Sequence changes in a minibinder against a DUF7704 domain-containing protein

The target was a DUF7704 domain-containing protein from leotiomyceta.

Target sequence: MASIPLPYIAFFQWIEPFSTLAGAFYAWLKPATYLEWTHAPSAPGTSGVPVSTEVILRQLGNLFILFAINEALVLRATTDLKVWKALILGLLIADFGHLYSCYPLGLAYYYDVKSWNAMAYGNILFVYCGALTRICFLLDVGLGRPKKAKARARKSVRMITEDAPPVTPTQMNKTPAQSTRRKRQNRSA

Starting minibinder sequence: DKREEILEKFDKLFLKFLKLFIKAAESEADGGSPEEEEKLAKEAIEIFIKFIKLYLEAMKEEE

Co-folded model of the target and the binder:
């Protein structure tokens, strides 16, 4: 079975892009509302949104649009789980960065559901659910495929592998350089 | 097959939302009114509800 479970498709290709575009709308076009919903005591009130804040919010909204469109389109364009997992891993990392960014609102913001407004549901609950969904996907929950079966299921791309005729020259071990590609950005290990 | 038909319906609803999103952005750029904002927000909610109903029906068929 090569199909991705419908719950993942519904969340990643529909629900999350929908929600993210709604957030982009407010960041780009209604910045005063965005600030009020984020933290009313620091919102500008009648003095208007500072120009620098408006620009930053529009840049944030632009990145929301990029995220929503790329998530929706890339995940429709392919069923290759390597591509899906790479995209979803990057988004999971961003989920943790997003959650951390909210800490100035106070630790209670993360769990005091009685005090949450619409923005808090989007900032916290939705991101909790999204991160959990991404973790489930990265752990192959509901995918039901061992890695060997997954490799076999890619036979249409079957890596017309030039490995297929691996005539091992007598003394040559193949390609230690390939296996020792040690040039990495050192920020990851 | 049946799954592909379901995914096409998902895509049609999402495209309807994208058109609404653009319409809402144009309305706000033109100085939008609270009445128009409320109308567009209700339409977005209706599209989301239609999606949820379609999704739940699709999940029953995959059982």
């Amino acid at each position: 079975m090569a199909s991705i479970p419908l719950p993942y498709i519904a969340f990643f290709q529909w629900i999350e892009p929908f929600s993210t575009l709604a957030g982009a709308f407010y960041a780009w076009l209604k910045p005063a509302t965005y600030l009020e919903w984020t933290h009313a005591p620091s919102a500008p009130g009648t003095s208007g949104v500072p120009v620098s804040t408006e620009v930053i919010l529009r840049q944030l909204g632009n990145l929301f649009i990029l995220f929503a469109i790329n998530e929706a389109l890339v995940l429709r364009a392919t069923t290759d789980l390597k591509v899906w997992k790479a995209l979803i891993l990057g988004l999971l990392i961003a989920d943790f960065g997003h959650l951390y960014s909210c800490y100035p609102l106070g630790l209670a913001y993360y769990y005091d559901v009685k005090s949450w407004n619409a923005m808090a549901y989007g900032n916290i609950l939705f991101v909790y659910c999204g991160a959990l969904t991404r973790i489930c996907f990265l752990l192959d929950v509901g995918l039901g495929r061992p890695k060997k079966a997954k490799a076999r299921a890619r036979k249409s791309v079957r890596m017309i592998t030039e490995d297929a005729p691996p005539v091992t020259p007598t003394q040559m071990n193949k390609t230690p350089a390939q296996s020792t590609r040690r040039k990495r950005q050192n920020r990851s290990a | 097959d049946k799954r592909e038909e379901i995914l096409e319906k998902f895509d049609k609803l999402f495209l309807k939302f994208l058109k609404l999103f653009i319409k809402a952005a144009e309305s706000e750029a033109d100085g939008g009114s609270p009445e128009e904002e409320e109308k567009l927000a209700k339409e977005a909610i209706e599209i989301f509800i239609k999606f949820i109903k379609l999704y739940l029906e699709a999940m029953k068929e995959e059982e």

All structures and effects described here were predicted by a structural model and, though plausible, have not been verified by experiment.

The first variant changed the binder's F to L at position 10, L to V at position 18 and A to M at position 58. Computed binding went down sharply. In the starting design, F10 had rested against target L6, with its backbone hydrogen-bonded to target W14, while L18 and A58 only grazed target L21 and L6, respectively. The variant could not be placed reliably on the target, so there were no new contacts to explain the drop.

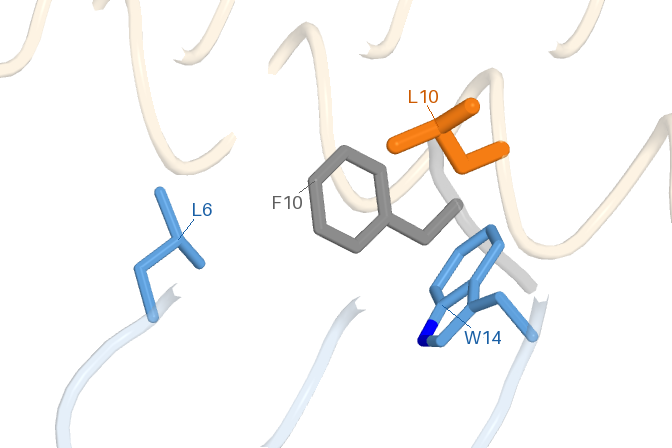
F to L at binder position 10, with the old side chain in gray, the new one in orange, and target L6 and W14 in blue. Only one of the repeated predictions is pictured each time, with dashes for its possible hydrogen bonds; the text goes by what most predictions agree on, which may be fewer bonds.

The starting design remained the parent sequence and next received L to I at position 18, E to K at position 37 and F to L at position 48. This variant was predicted to bind far worse, and its position on the target was uncertain. Binder E37 had formed a salt bridge with target K30, and binder F48 had lain against target I15 and F18. Putting like charges together and shrinking a hydrophobic contact could each have contributed.

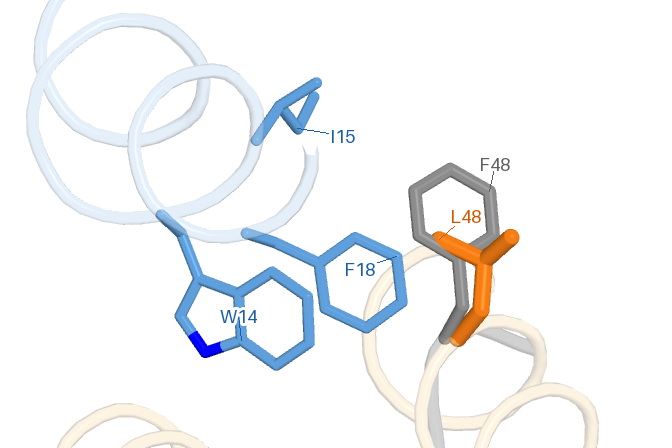
F to L at binder position 48, overlaid on the parent's pose, with target W14, I15 and F18.

Changing F to W at position 10, F to G at position 14 and F to I at position 17 was computed to be unfavorable. The tryptophan added contacts with target I9 and A10, and the isoleucine traded target L21 for W14. Binder F14, however, had covered target W14, P17 and F18, and glycine hardly reached that patch. Binder F48 also came away from target I15 and F18. Losing the ring at position 14 probably outweighed the gains, and glycine may also have weakened the helix.

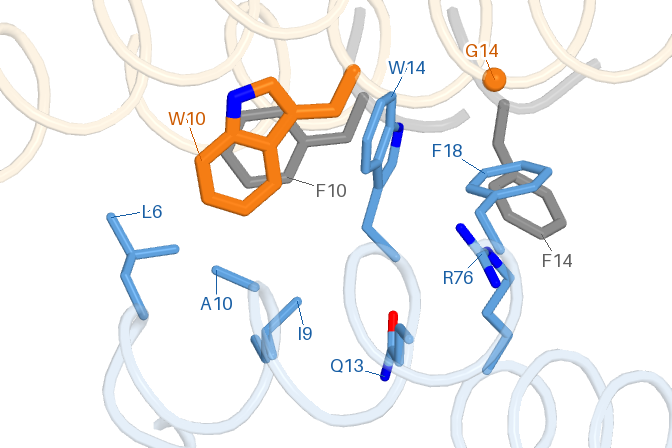
F to W at binder position 10 and F to G at position 14, with target residues including I9, A10, W14 and F18.

With L to M at position 7, P to D at position 34 and L to F at position 40, computed binding went up. Binder L7 had touched target I9, whereas the flexible methionine settled against target L6 and W14. Binder L40 had made no lasting contact, but the larger phenylalanine reached the aromatic rings of target F25 and Y26. Position 34 stayed off the interface. The new hydrophobic packing plausibly made up for contacts that binder L13 and I47 lost with target W14, though no single change could be credited. This variant became the parent sequence.

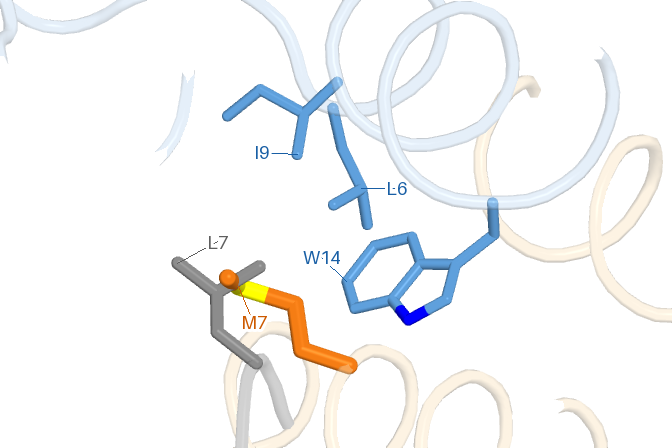
L to M at binder position 7, with target L6, I9 and W14.

The next variant carried D to Q at position 11, E to D at position 28 and E to K at position 62. It was predicted to destabilize the complex severely, and no dependable bound arrangement emerged. Binder D11 had hydrogen-bonded to target W14 and paired with target R76, binder E28 had paired with target K30, and binder E62 had hydrogen-bonded to the backbone of target L6. Neutralizing the first acid, shortening the second and reversing the charge of the third may have loosened polar anchors all along the interface.

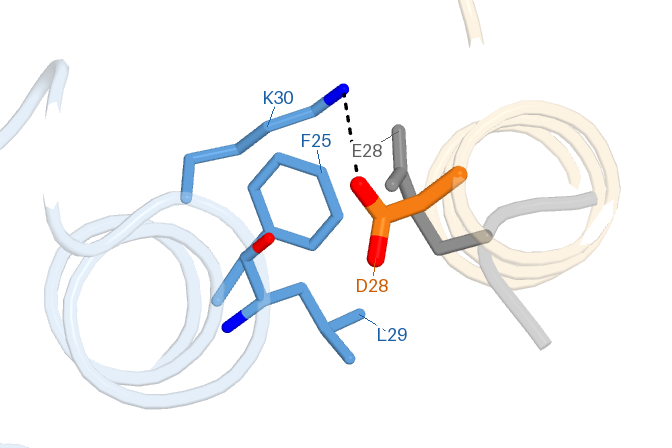
E to D at binder position 28, with target F25, L29 and K30.

Together, E to K at position 37, F to Y at position 40 and M to F at position 59 were expected to hurt binding badly. Binder E37 had engaged target Y26 and K30, and binder F40 target F25 and Y26, but neither replacement held a lasting contact. Position 59 still touched target P7. The lysine was probably repelled by target K30, and the tyrosine hydroxyl may have been hard to accommodate beside the target's rings.

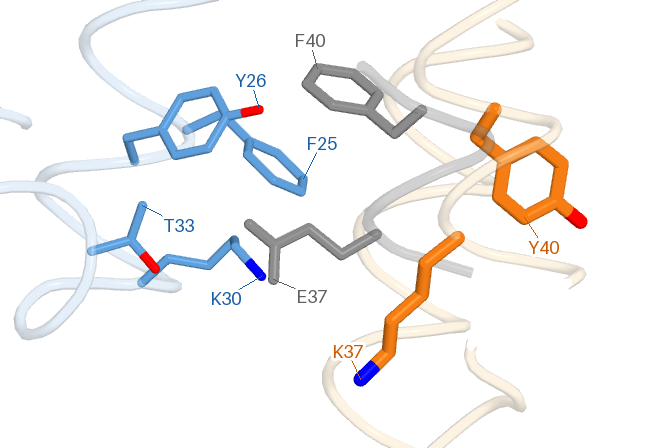
E to K at binder position 37 and F to Y at position 40, with target F25, Y26, K30 and T33.

Another variant combined I to F at position 6, F to W at position 10 and A to E at position 24. Computed binding fell steeply. The new phenylalanine only brushed target L6, where isoleucine had sat snugly, and the tryptophan exchanged target I15 for I9. The glutamate still met target F25, but put a charge against a nonpolar ring. That may explain why binder E37 and F40 both lost hold of the neighboring target Y26.

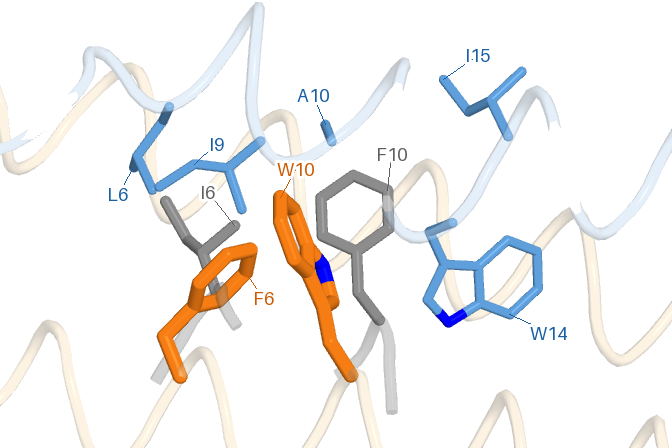
F to W at binder position 10 and I to F at position 6, with target L6, I9, A10, W14 and I15.

The changes R to E at position 3, E to D at position 37 and F to Y at position 40 were computed to be highly unfavorable. Binder R3 had hydrogen-bonded to the backbone of target I4 and leaned on target L6. Loss of that bond, an aspartate too short to reach target K30, or the added hydroxyl at position 40 might have mattered. Without a trustworthy model of the complex, these possibilities could not be separated.

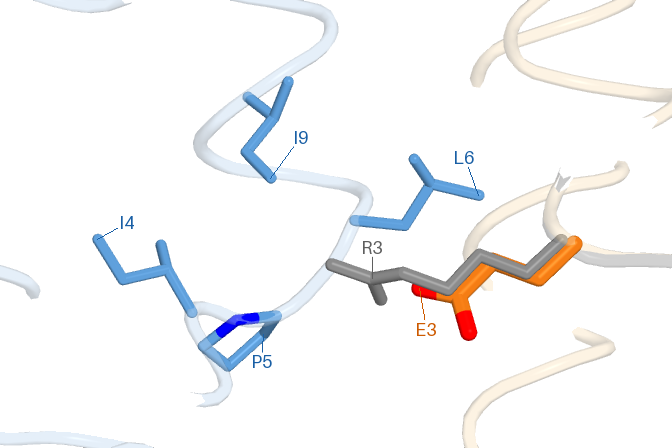
R to E at binder position 3, overlaid on the parent's pose, with target I4, P5, L6 and I9.

A variant with R to L at position 3, F to V at position 21 and A to S at position 24 was predicted to bind much worse and had no well-defined placement. Leucine could not supply the arginine's hydrogen bond to target I4. Binder F21 had covered target L21 and F25, and binder A24 also met F25, so a smaller valine and a polar serine probably matched that greasy surface less well.

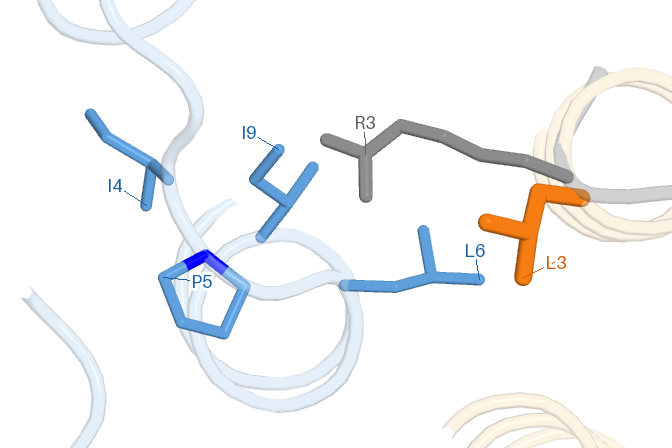
R to L at binder position 3, superimposed on the parent's pose, with target I4, P5, L6 and I9.

Next came F to L at position 17, F to Y at position 40 and A to I at position 44. Computed binding went far down, and the binding mode was unresolved. Binder F17 had spanned target F18, L21 and A22, which leucine might cover less fully. Binder A44 had only skimmed target F18, but there may have been no room for a branched isoleucine. Tyrosine at position 40 had now appeared in three much poorer variants, although never alone.

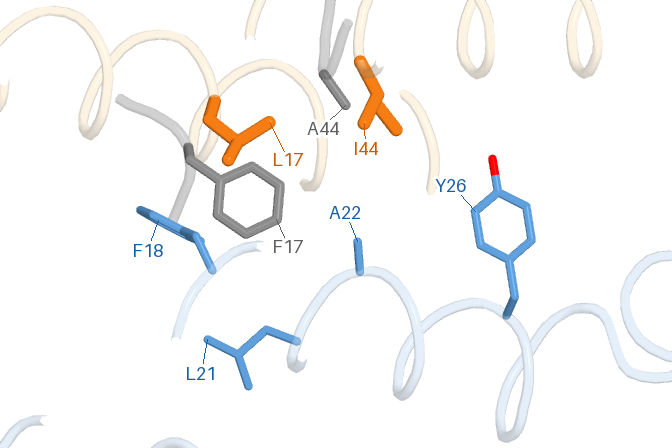
F to L at binder position 17 and A to I at position 44, with target F18, L21, A22 and Y26.

Introducing A to L at position 24, A to F at position 44 and E to A at position 62 was predicted to destabilize the complex greatly, again leaving no reliable structure. The two binder alanines had sat by target F25 and F18, respectively, where bulky replacements could have caused crowding. Alanine at position 62 also removed the carboxylate that had hydrogen-bonded to the backbone of target L6.

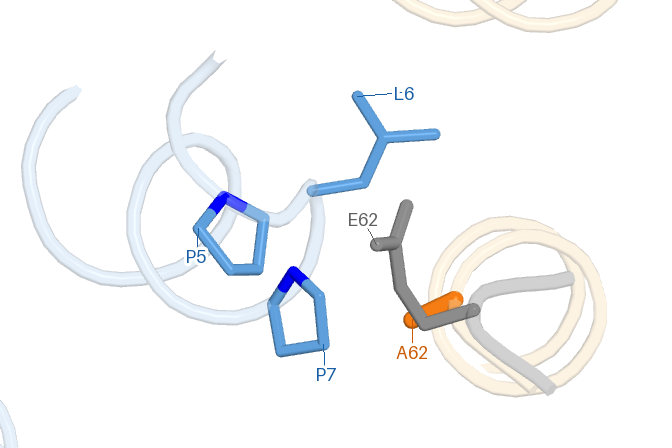
E to A at binder position 62, with target P5, L6 and P7.

The combination of D to G at position 11, A to Q at position 24 and F to Q at position 51 was expected to hurt binding a great deal. Glycine gave up the salt bridge to target R76 and the hydrogen bond to target W14. The glutamines kept their predecessors' neighbors, target F25 for position 24 and target I15 and F18 for position 51, but polar amides were probably poor partners for them. Binder F14 also slipped off target P17.

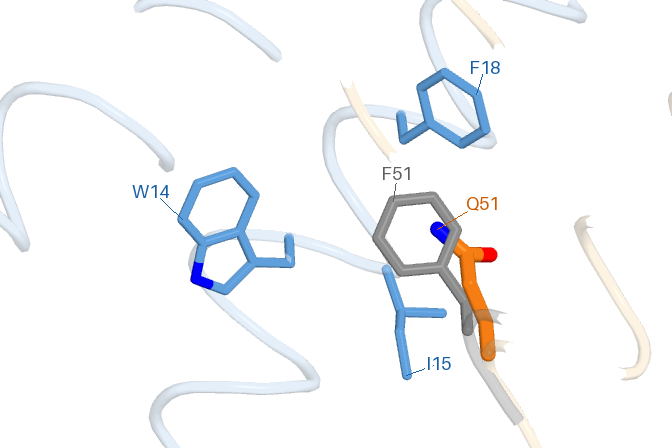
F to Q at binder position 51, with target W14, I15 and F18.

The following variant had R to E at position 3, F to M at position 10 and F to M at position 51. It was predicted to bind better and became the parent sequence. Binder E3 lost the arginine's hydrogen bond to target I4 but formed a salt bridge with target K147. Binder M10 retained target W14 and I15 while releasing A10, binder M51 retained target I15 and F18, and binder F14 gained target L21. The new charge pair and the pliable, nonpolar methionines may both have helped. Glutamate at position 3 had also been in a much poorer variant, suggesting that its companions at positions 37 and 40 were the trouble there.

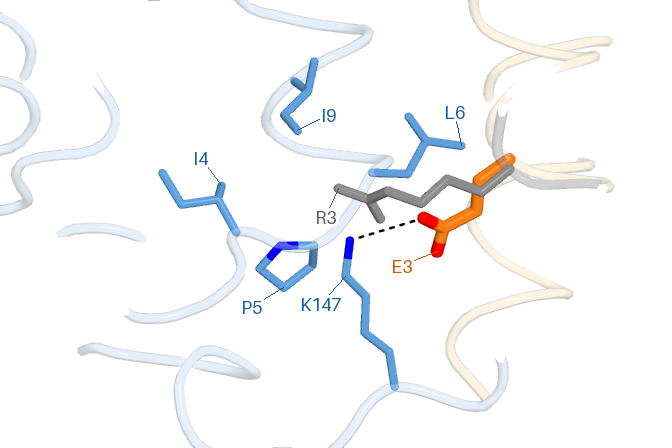
R to E at binder position 3, with target I4, P5, L6, I9 and K147.

On this parent sequence, E to Q at position 3, F to Q at position 14 and E to S at position 28 were computed to be unfavorable. Positions 3 and 28 lost their salt bridges to target K147 and K30, respectively. Binder Q14 still touched target W14 and made hydrogen bonds to target R76 and the backbone of target Q13, but it abandoned target P17, F18 and L21. The new bonds apparently did not repay the lost packing and charge pairs.

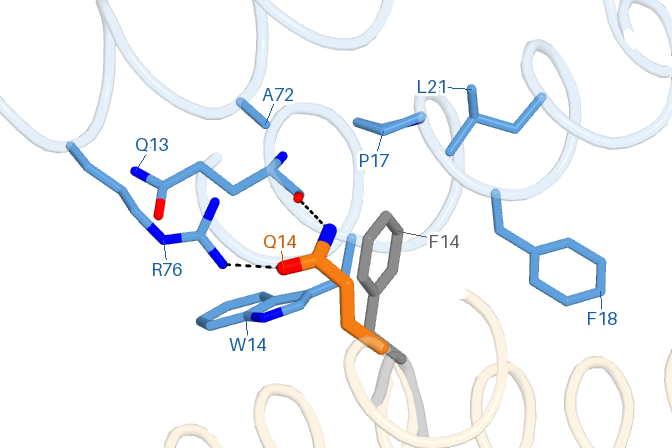
F to Q at binder position 14, with target residues including Q13, W14, P17, F18, L21 and R76.

With F to Y at position 17, D to A at position 30 and M to V at position 59, computed binding stayed about level, and the parent sequence was kept. Binder Y17 still lay against target F18 and L21 and added hydrogen bonds to the backbone of target F18 and A22. Position 30 remained off the interface, and valine kept the contact with target P7. Gains and losses may have cancelled, since binder E37 acquired a hydrogen bond to target Y26 while binder F40 parted from that residue.

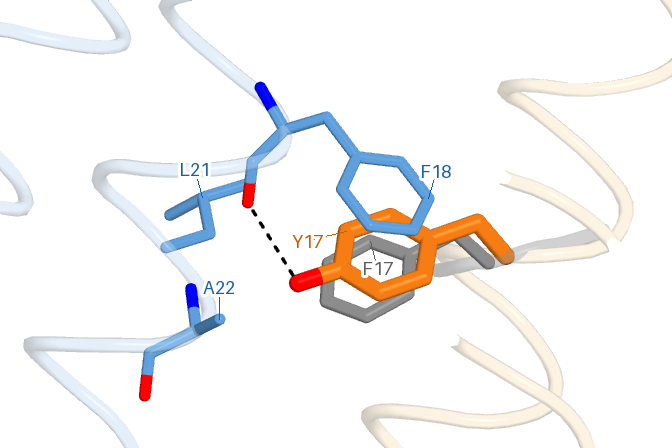
F to Y at binder position 17, with target F18, L21 and A22.

The best design overall carried R to E at position 3, L to M at position 7, F to M at position 10, P to D at position 34, L to F at position 40 and F to M at position 51. It was predicted to bind better than the starting design, and its interface was modelled with confidence.

Final sequence: DKEEEIMEKMDKLFLKFLKLFIKAAESEADGGSDEEEEKFAKEAIEIFIKMIKLYLEAMKEEE

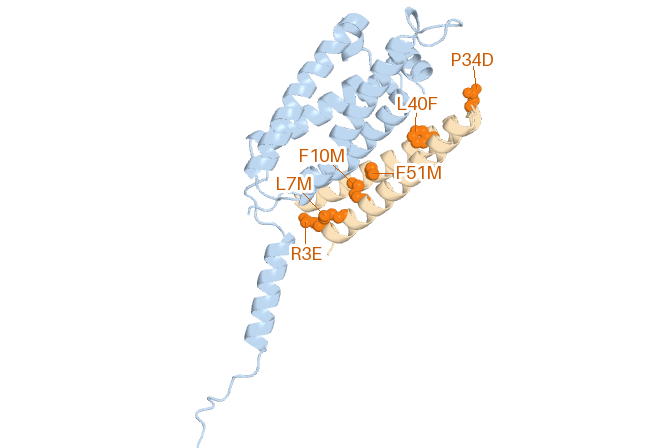
The final complex, with the target in pale blue, the binder in pale orange and the side chains that differ from the start as orange spheres.

The predictions favored a long hydrophobic face built from both binder helices. Its center had aromatic rings at binder positions 14, 17, 21 and 48, covering the target surface from W14 to F25, with tyrosine apparently tolerated at 17. Methionines at binder positions 7, 10 and 51 suited the patch formed by target L6, W14, I15 and F18, while phenylalanine at 40 and a small alanine at 24 suited the area around target F25. Acidic binder residues lined the edges, with E3 facing target K147, D11 facing target R76, E28 and E37 facing target K30, and E62 beside target P5 and P7.

The predictions went against variants that stripped the central rings, put polar side chains at binder positions 14, 24 or 51, enlarged the alanines at 24 or 44, placed tyrosine at 40, or shortened, neutralized or reversed those acids. Because every variant carried several changes, these preferences describe patterns across variants, and none was established for one position alone.